The target is a DUF2004 domain-containing protein from Janthinobacterium.

Target sequence: MEMAVTDSLRQQAYALAAAFVHTLDRRDPVALQRDWALSAAVAEEVIDMLDSYFAANQVLSLAPLAQAFVPGKGDRPAVDVYATDAGPLGLECLLLADGEPDEATLHLEMSGHDGALRLHYHYIGS

Starting nanobody, numbered sequentially along its chain: QLQLVESGGGLVQPGGSLRLSCEASGFTSGSILSGWYRQAPGKQRELVAYILSDGITDYADSVKGRFTISRDNAKNTVYLQMNSLRPEDTAIYYCAKEVPLGYGLFLFYWGKGTPVTVSS

Structure prediction before any mutation:
Amino acid sequence: MEMAVTDSLRQQAYALAAAFVHTLDRRDPVALQRDWALSAAVAEEVIDMLDSYFAANQVLSLAPLAQAFVPGKGDRPAVDVYATDAGPLGLECLLLADGEPDEATLHLEMSGHDGALRLHYHYIGS
Amino acid sequence: QLQLVESGGGLVQPGGSLRLSCEASGFTSGSILSGWYRQAPGKQRELVAYILSDGITDYADSVKGRFTISRDNAKNTVYLQMNSLRPEDTAIYYCAKEVPLGYGLFLFYWGKGTPVTVSS
Repeated sequence: MEMAVTDSLRQQAYALAAAFVHTLDRRDPVALQRDWALSAAVAEEVIDMLDSYFAANQVLSLAPLAQAFVPGKGDRPAVDVYATDAGPLGLECLLLADGEPDEATLHLEMSGHDGALRLHYHYIGS
Repeated sequence: QLQLVESGGGLVQPGGSLRLSCEASGFTSGSILSGWYRQAPGKQRELVAYILSDGITDYADSVKGRFTISRDNAKNTVYLQMNSLRPEDTAIYYCAKEVPLGYGLFLFYWGKGTPVTVSS
């Protein structure tokens, strides 16, 4: 069943993604496994991927709340939340380095319903 | 019973200040994010400010520099200090928390809301 993207669900997805990106910024493999259900191998892999895109002293963040859903280049927002045919929400989130857009995009899915979401990390790419 | 109860709303003149409180009861520790949302009549609900478990905060552009989110973990309370209030800040303000259940699942809890009216 497809999840409709309501304003409430989009805001919940943003809040959850913001917390996840903060965990990525900390490079915390224990939190990635405990809170976000990544396997140890995937947690190590995502940290290696982040280090390939970003210097250790750069602060990673999601697009600021004020700008996250404003259409940008190509009419796509920095935090793009969309319905998928398979049922989960898809998210494509620009990763900011020291507050500035970078080439890396975080790809997530979120399953569940309004008020209860599960985050699924897919990959980081350009 | 898990409950979020907002207080501190009311009627205030433009330029005035209010401090909203959100008291959590029945929660164990472990929320990863606490936030304030607002909804004006006829408008969509918007996230105004949030604070993560380690104290990192962010704000909507419309309130940045005027509003401050904070918390007192001993009281299980999250605050929103609202300064330099404008008529466009008029809304019902809702407290929200994201609570991890483990294995990537999070529940979102909402308060009942506290109305704020800014009018001359």

Every structure here is predicted, and every verdict on binding is computed from those structures rather than measured.

The first design, I32L+L52I, swaps two binder residues for their isomers. I32 in CDR1 rests against the target's A19 and W36, and L52 in CDR2 against its A19 and H22. Relative to the starting design, the pair is predicted to make an equivalent binder, so the start remains the running best. L32 still reaches W36 and I52 still reaches H22, but both let go of A19, and the binder's I56 leaves H22. New framework contacts with the target's S8 and Q11 may offset those losses.

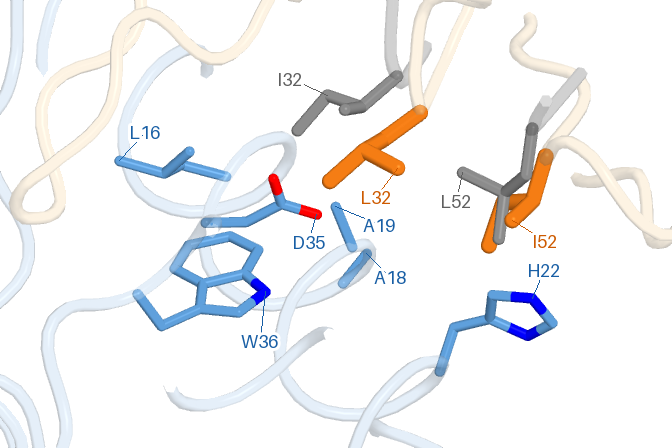
I32L+L52I near the target's A19, H22 and W36, with old side chains in gray, new ones in orange and target residues in blue. Only one of the repeated predictions is pictured each time, with dashes for its possible hydrogen bonds; only those that persist from model to model count as bonds in the text.

P100S replaces a CDR3 proline that has no consistent contact with the target. With this substitution, the binder is predicted to bind more tightly, and S100 is carried forward. The serine lies against the target's D35 and hydrogen-bonds to it, while the binder's Y103 gains a main-chain hydrogen bond to the target's R34. Framework L47 also picks up the target's Q11. A small hydroxyl suits a carboxylate neighbor, and removing the proline ring probably helps the loop settle against this helix.

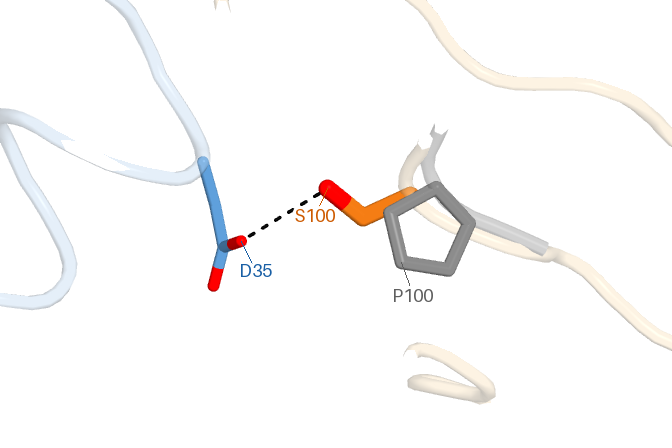
P100S beside the target's D35.

G104M puts a side chain on a CDR3 glycine whose backbone hydrogen-bonds to the backbones of the target's D35 and L119. The prediction is severely impaired binding. Methionine reaches the target's A37 and H120 and keeps the L119 bond, but the D35 bond is gone, as are the links from binder S100 and Y103 to D35 and R34. Making room for the side chain seems to pry the loop off the helix.

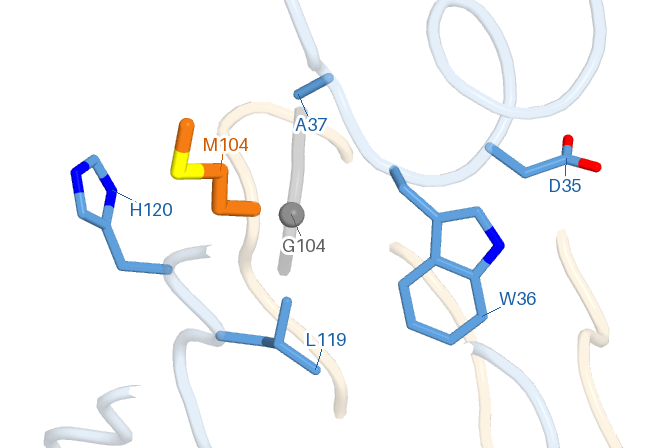
G104M among the target's D35, W36, A37, L119 and H120.

F106R changes a CDR3 phenylalanine that nestles against the target's L16 and W36 and pairs its backbone with that of L117. This variant is expected to lose much of its affinity. It yields no reliable bound arrangement, so there are no new contacts to read, but a charged guanidinium is presumably a poor substitute for a phenyl ring on so hydrophobic a patch.

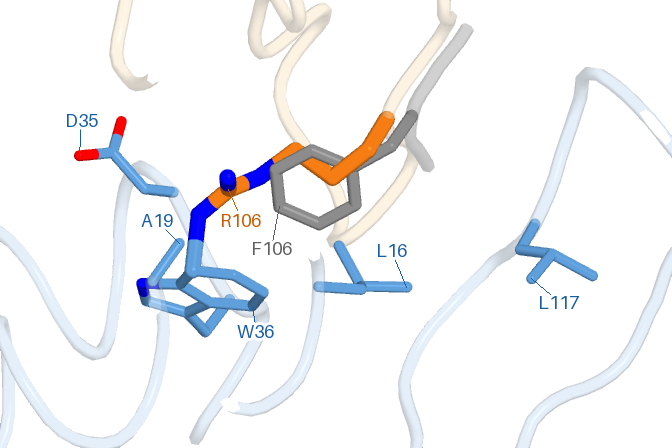
F106R with the target's L16, W36 and L117.

G104P returns to the binder glycine that bridges the main chains of the target's D35 and L119. Once proline is introduced, the modelled binder becomes far weaker. Proline touches the target's A37 and retains the L119 bond, yet binder positions 100, 103 and 104 all lose their hold on R34 and D35. Since a rigid ring and a flexible methionine do similar damage, the loop probably needs glycine's small size or its backbone freedom.

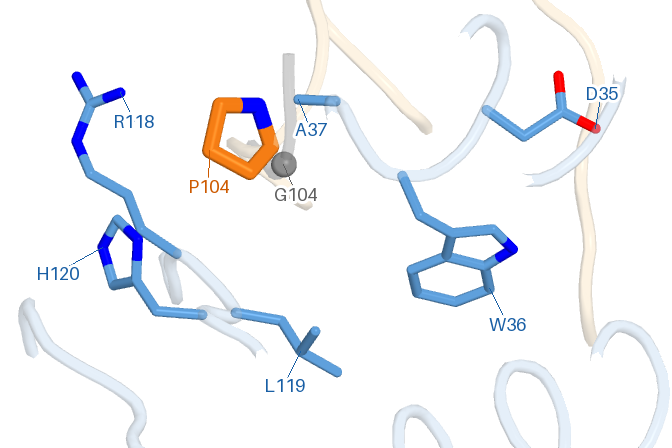
G104P with the target's D35, A37 and L119.

I32M+F106Y alters two binder residues that share the target's W36, with F106 also contacting its L16 and L117. Should both be adopted, the target is expected to be held much more weakly. The complex cannot be placed with confidence. The tyrosine hydroxyl may be unwelcome among nonpolar neighbors, or methionine may fit badly against the tryptophan, but this design cannot separate the two effects.

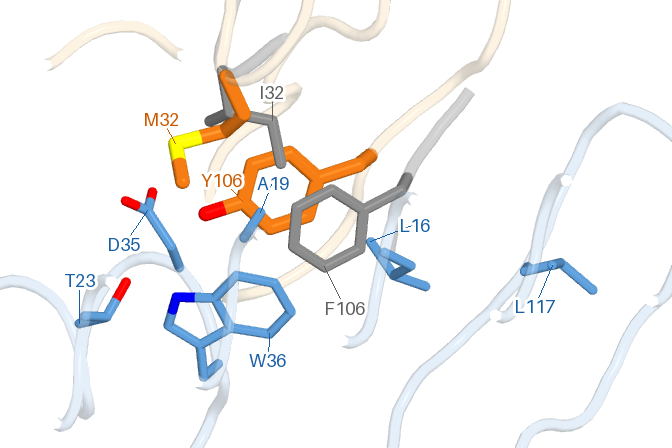
I32M+F106Y laid onto the earlier design's pose, near the target's L16, A19, W36 and L117.

In D58M+L105V, the CDR2 aspartate being replaced touches the target's P64 and hydrogen-bonds to the backbone of its L65, while the CDR3 leucine lies along the target's R118. Relative to the running best, the pair makes a poorer binder in the prediction. M58 leans on L65 without the hydrogen bond, V105 only grazes the target, and binder Y50 loses the target's Y14. Either the missing polar anchor or valine's shorter reach could be responsible.

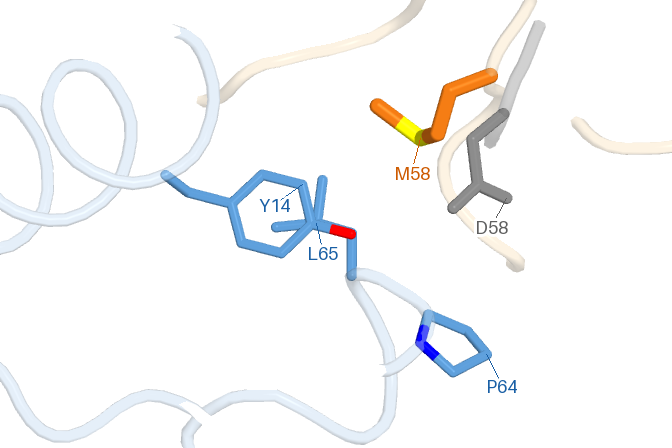
D58M beside the target's Y14, P64 and L65.

S31I+D54G changes a CDR1 serine with no lasting target contact and a CDR2 aspartate that touches and hydrogen-bonds to the target's H22. With both in place, the binder is computed to bind more tightly, and both join S100 in the running best. I31 still finds no steady partner, G54 only brushes H22, and binder Y50 gains contact with the target's A18. Glycine might let CDR2 sit more comfortably, but the contacts do not really explain the gain, and neither substitution can be credited alone.

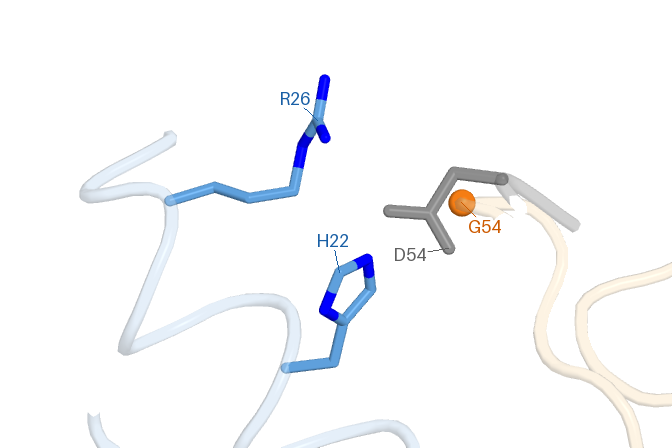
D54G near the target's H22 and R26.

S100R puts a long cation in place of the binder serine that hydrogen-bonds to the target's D35. The computed result is greatly impaired binding. Arginine does form a salt bridge with D35, but it also comes close to the target's positively charged R34. Binder Y103 and G104 lose their main-chain bonds to R34 and D35, and F108 slips off the target's L16. Bulk and repulsion together probably cost more than the salt bridge returns.

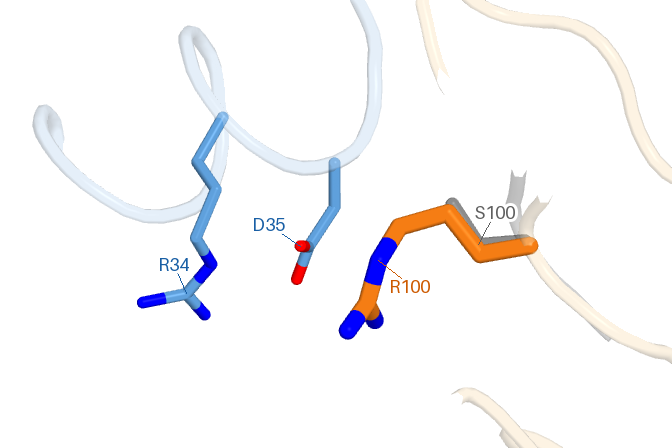
S100R with the target's R34 and D35.

F106R+L107N changes adjacent CDR3 residues, the phenylalanine on the target's L16 and W36 and the leucine on its A116. The variant suffers a large loss of predicted affinity, and no dependable complex emerges. F106R did comparable harm alone in an earlier background, so it may well account for this result, and we learn little about asparagine at 107.

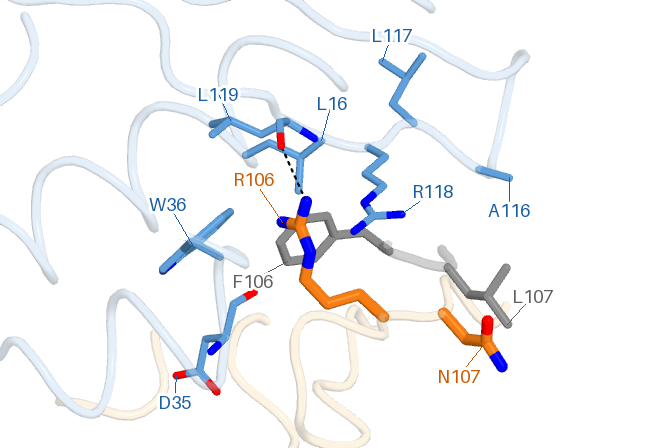
F106R+L107N with the target's L16, W36, A116 and L117.

G102E adds an acidic side chain to a CDR3 glycine that only skims the target's R34 and D35. Once it is introduced, the nanobody is predicted to become a much weaker binder. The glutamate makes just a glancing contact with the target's R118, while binder Y103 and G104 lose their main-chain bonds to R34, D35 and L119. A residue that hardly meets the target can apparently still set the shape of the loop that does.

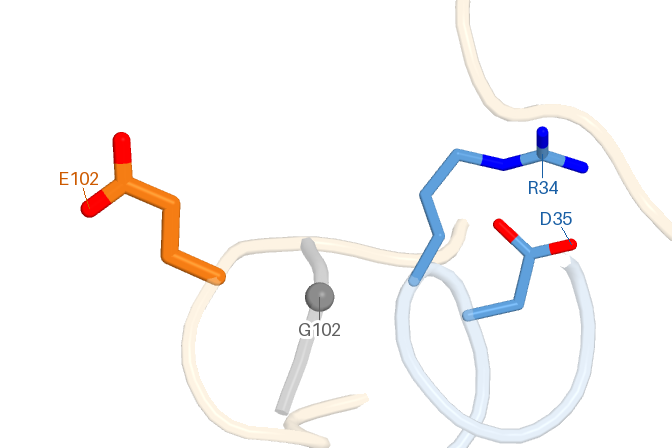
G102E near the target's R34 and D35.

L33N replaces the CDR1 leucine that covers the target's A15. Should it be adopted, the prediction is that the target will be held far more weakly. No convincing binding mode is found. Asparagine is close to leucine in shape, but an alanine methyl offers its amide nothing to bond with, so the likely cost is burying a polar group at a nonpolar contact.

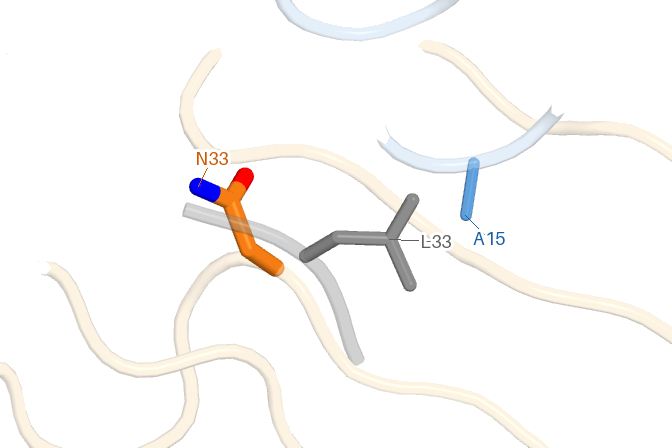
L33N superimposed on the earlier design's pose, beside the target's A15.

G102R tries a positive charge at the binder glycine lying lightly against the target's R34 and D35. Compared with the running best, it makes a far poorer binder in the model. The arginine finds no stable partner, the nanobody shifts on the target, and its F108 loses the target's L16 and L117. With both charges faring badly here, the loss of glycine is a likelier cause than the sign of the charge.

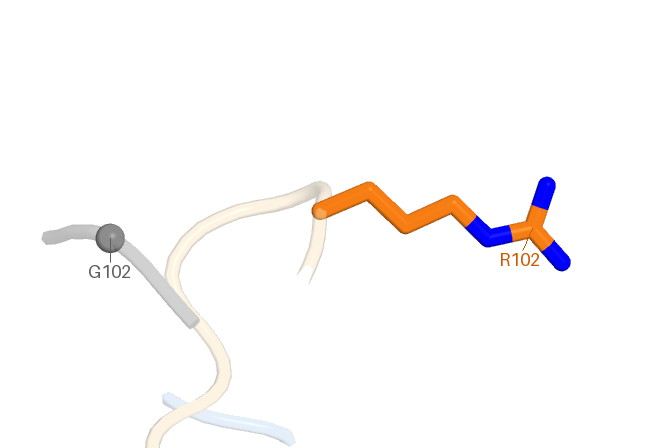
G102R with the old binder laid onto the new pose and no target residue close enough to draw.

Y103P changes a CDR3 residue that engages the target through its backbone, hydrogen-bonding to R34 and R118. The model returns badly impaired binding. Proline keeps the R118 bond and touches the target's A37, but the R34 bond disappears and binder S100 no longer sits snugly on the target's D35. Proline has no amide hydrogen to donate and restricts the backbone, and either could explain the lost bond.

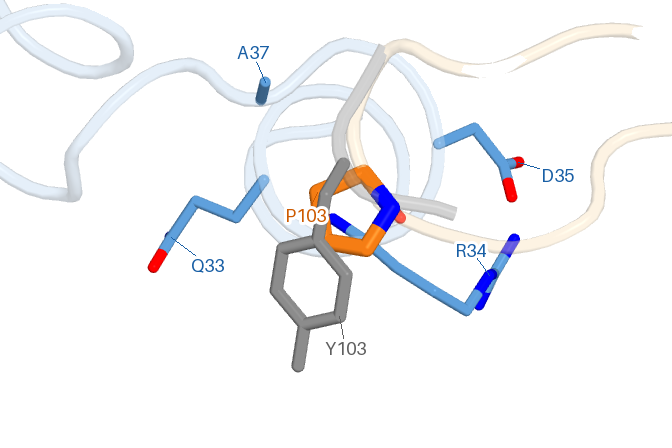
Y103P with the target's Q33, R34, D35 and A37.

I32V trims one carbon from the CDR1 isoleucine that meets the target's W36. The variant loses a great deal of computed affinity and has no trustworthy placement on the target. Leucine was tolerated here in the first design, albeit alongside L52I and in a different background. That suggests reach matters more than branching, with valine perhaps too short to meet the tryptophan.

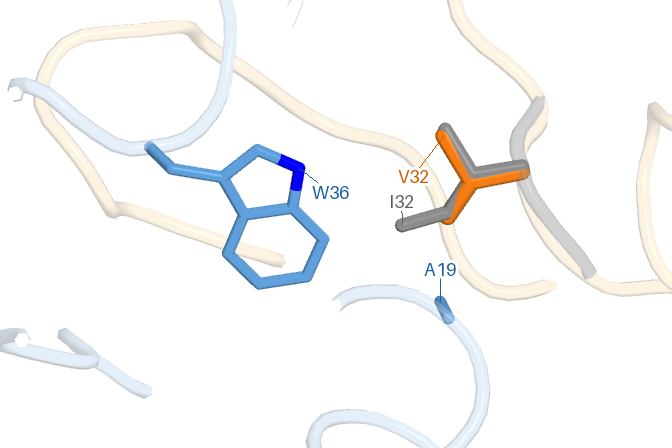
I32V laid onto the earlier design's pose, near the target's A19 and W36.

S100K exchanges the binder serine bonded to the target's D35 for lysine. With lysine introduced, the nanobody is expected to become a far weaker binder. The bound structure is too uncertain to interpret, but the outcome echoes that of arginine. Despite the neighboring aspartate, a long cation seems ill suited to this spot, perhaps because space is short and the target's R34 is so near.

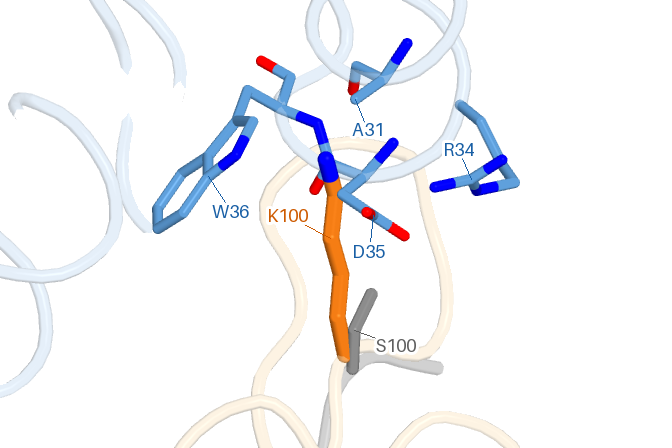
S100K placed on the earlier design's pose, with the target's A31, R34, D35 and W36.

E98T shortens and neutralizes a CDR3 glutamate that lies against the target's L16. With threonine there, the target is predicted to be held more tightly, and T98 enters the running best. Threonine itself scarcely reaches L16, while binder F108 gains contact with the target's A15. The benefit plausibly comes from withdrawing a carboxylate from a hydrophobic surface and letting the phenylalanine settle onto it.

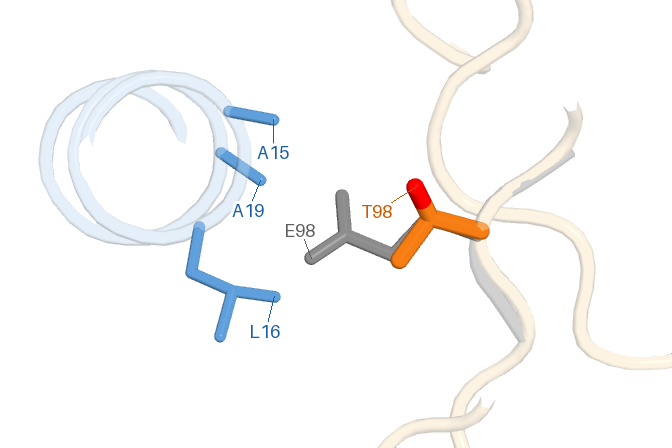
E98T beside the target's A15, L16 and A19.

G104F places an aromatic ring on the binder glycine that bonds to the backbones of the target's D35 and L119. This variant is predicted to lose affinity heavily. The phenylalanine contacts the target's A37, L119 and H120, and binder I32 and F106 gain contacts too. As with methionine and proline, however, the main-chain bonds from binder positions 103 and 104 to R34 and D35 are lost. Extra packing apparently cannot pay for them.

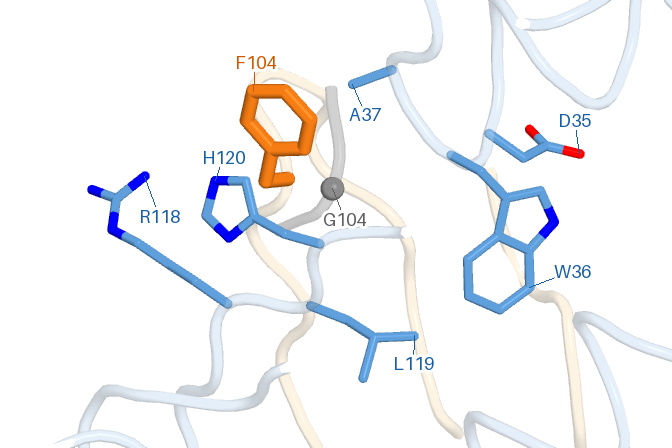
G104F among the target's D35, A37, L119 and H120.

The best design overall carries S31I+D54G+E98T+P100S and is predicted to bind far better than the start, with a confidently modelled interface.

Final sequence: QLQLVESGGGLVQPGGSLRLSCEASGFTSGIILSGWYRQAPGKQRELVAYILSGGITDYADSVKGRFTISRDNAKNTVYLQMNSLRPEDTAIYYCAKTVSLGYGLFLFYWGKGTPVTVSS

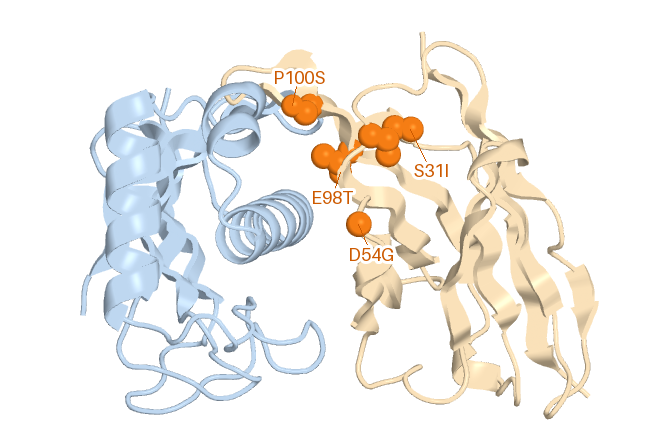
The whole final complex, with the target in pale blue, the binder in pale orange and the side chains that differ from the start as orange spheres.

Taken together, the predictions favor a binder whose CDR3 grips this target largely through its backbone. Binder Y103 and G104 bond to the helical residues R34 and D35, while G104, F106 and F108 pair with the target's L119, L117 and G115. That arrangement does best with glycine at 102 and 104, no proline at 103, and a small hydrogen-bonding residue such as serine at 100.

Around this loop, the predictions favor well-fitted nonpolar side chains: phenylalanine at 106 against the target's L16 and W36, isoleucine or possibly leucine at 32 against W36, and leucine at 33 over A15. Binder F108 lies on the same helix as A15 and L16, though it is never varied, and nearby position 98 prefers a small neutral threonine to glutamate. Keeping the binder's D58 and L105, and adopting I31 and G54, are supported only as pairs.

What the predictions disfavor is charge or polarity on the hydrophobic patch, a shorter side chain at binder position 32, long cations at 100, and any substitution that buys new side-chain contacts at the expense of the loop's main-chain hydrogen bonds.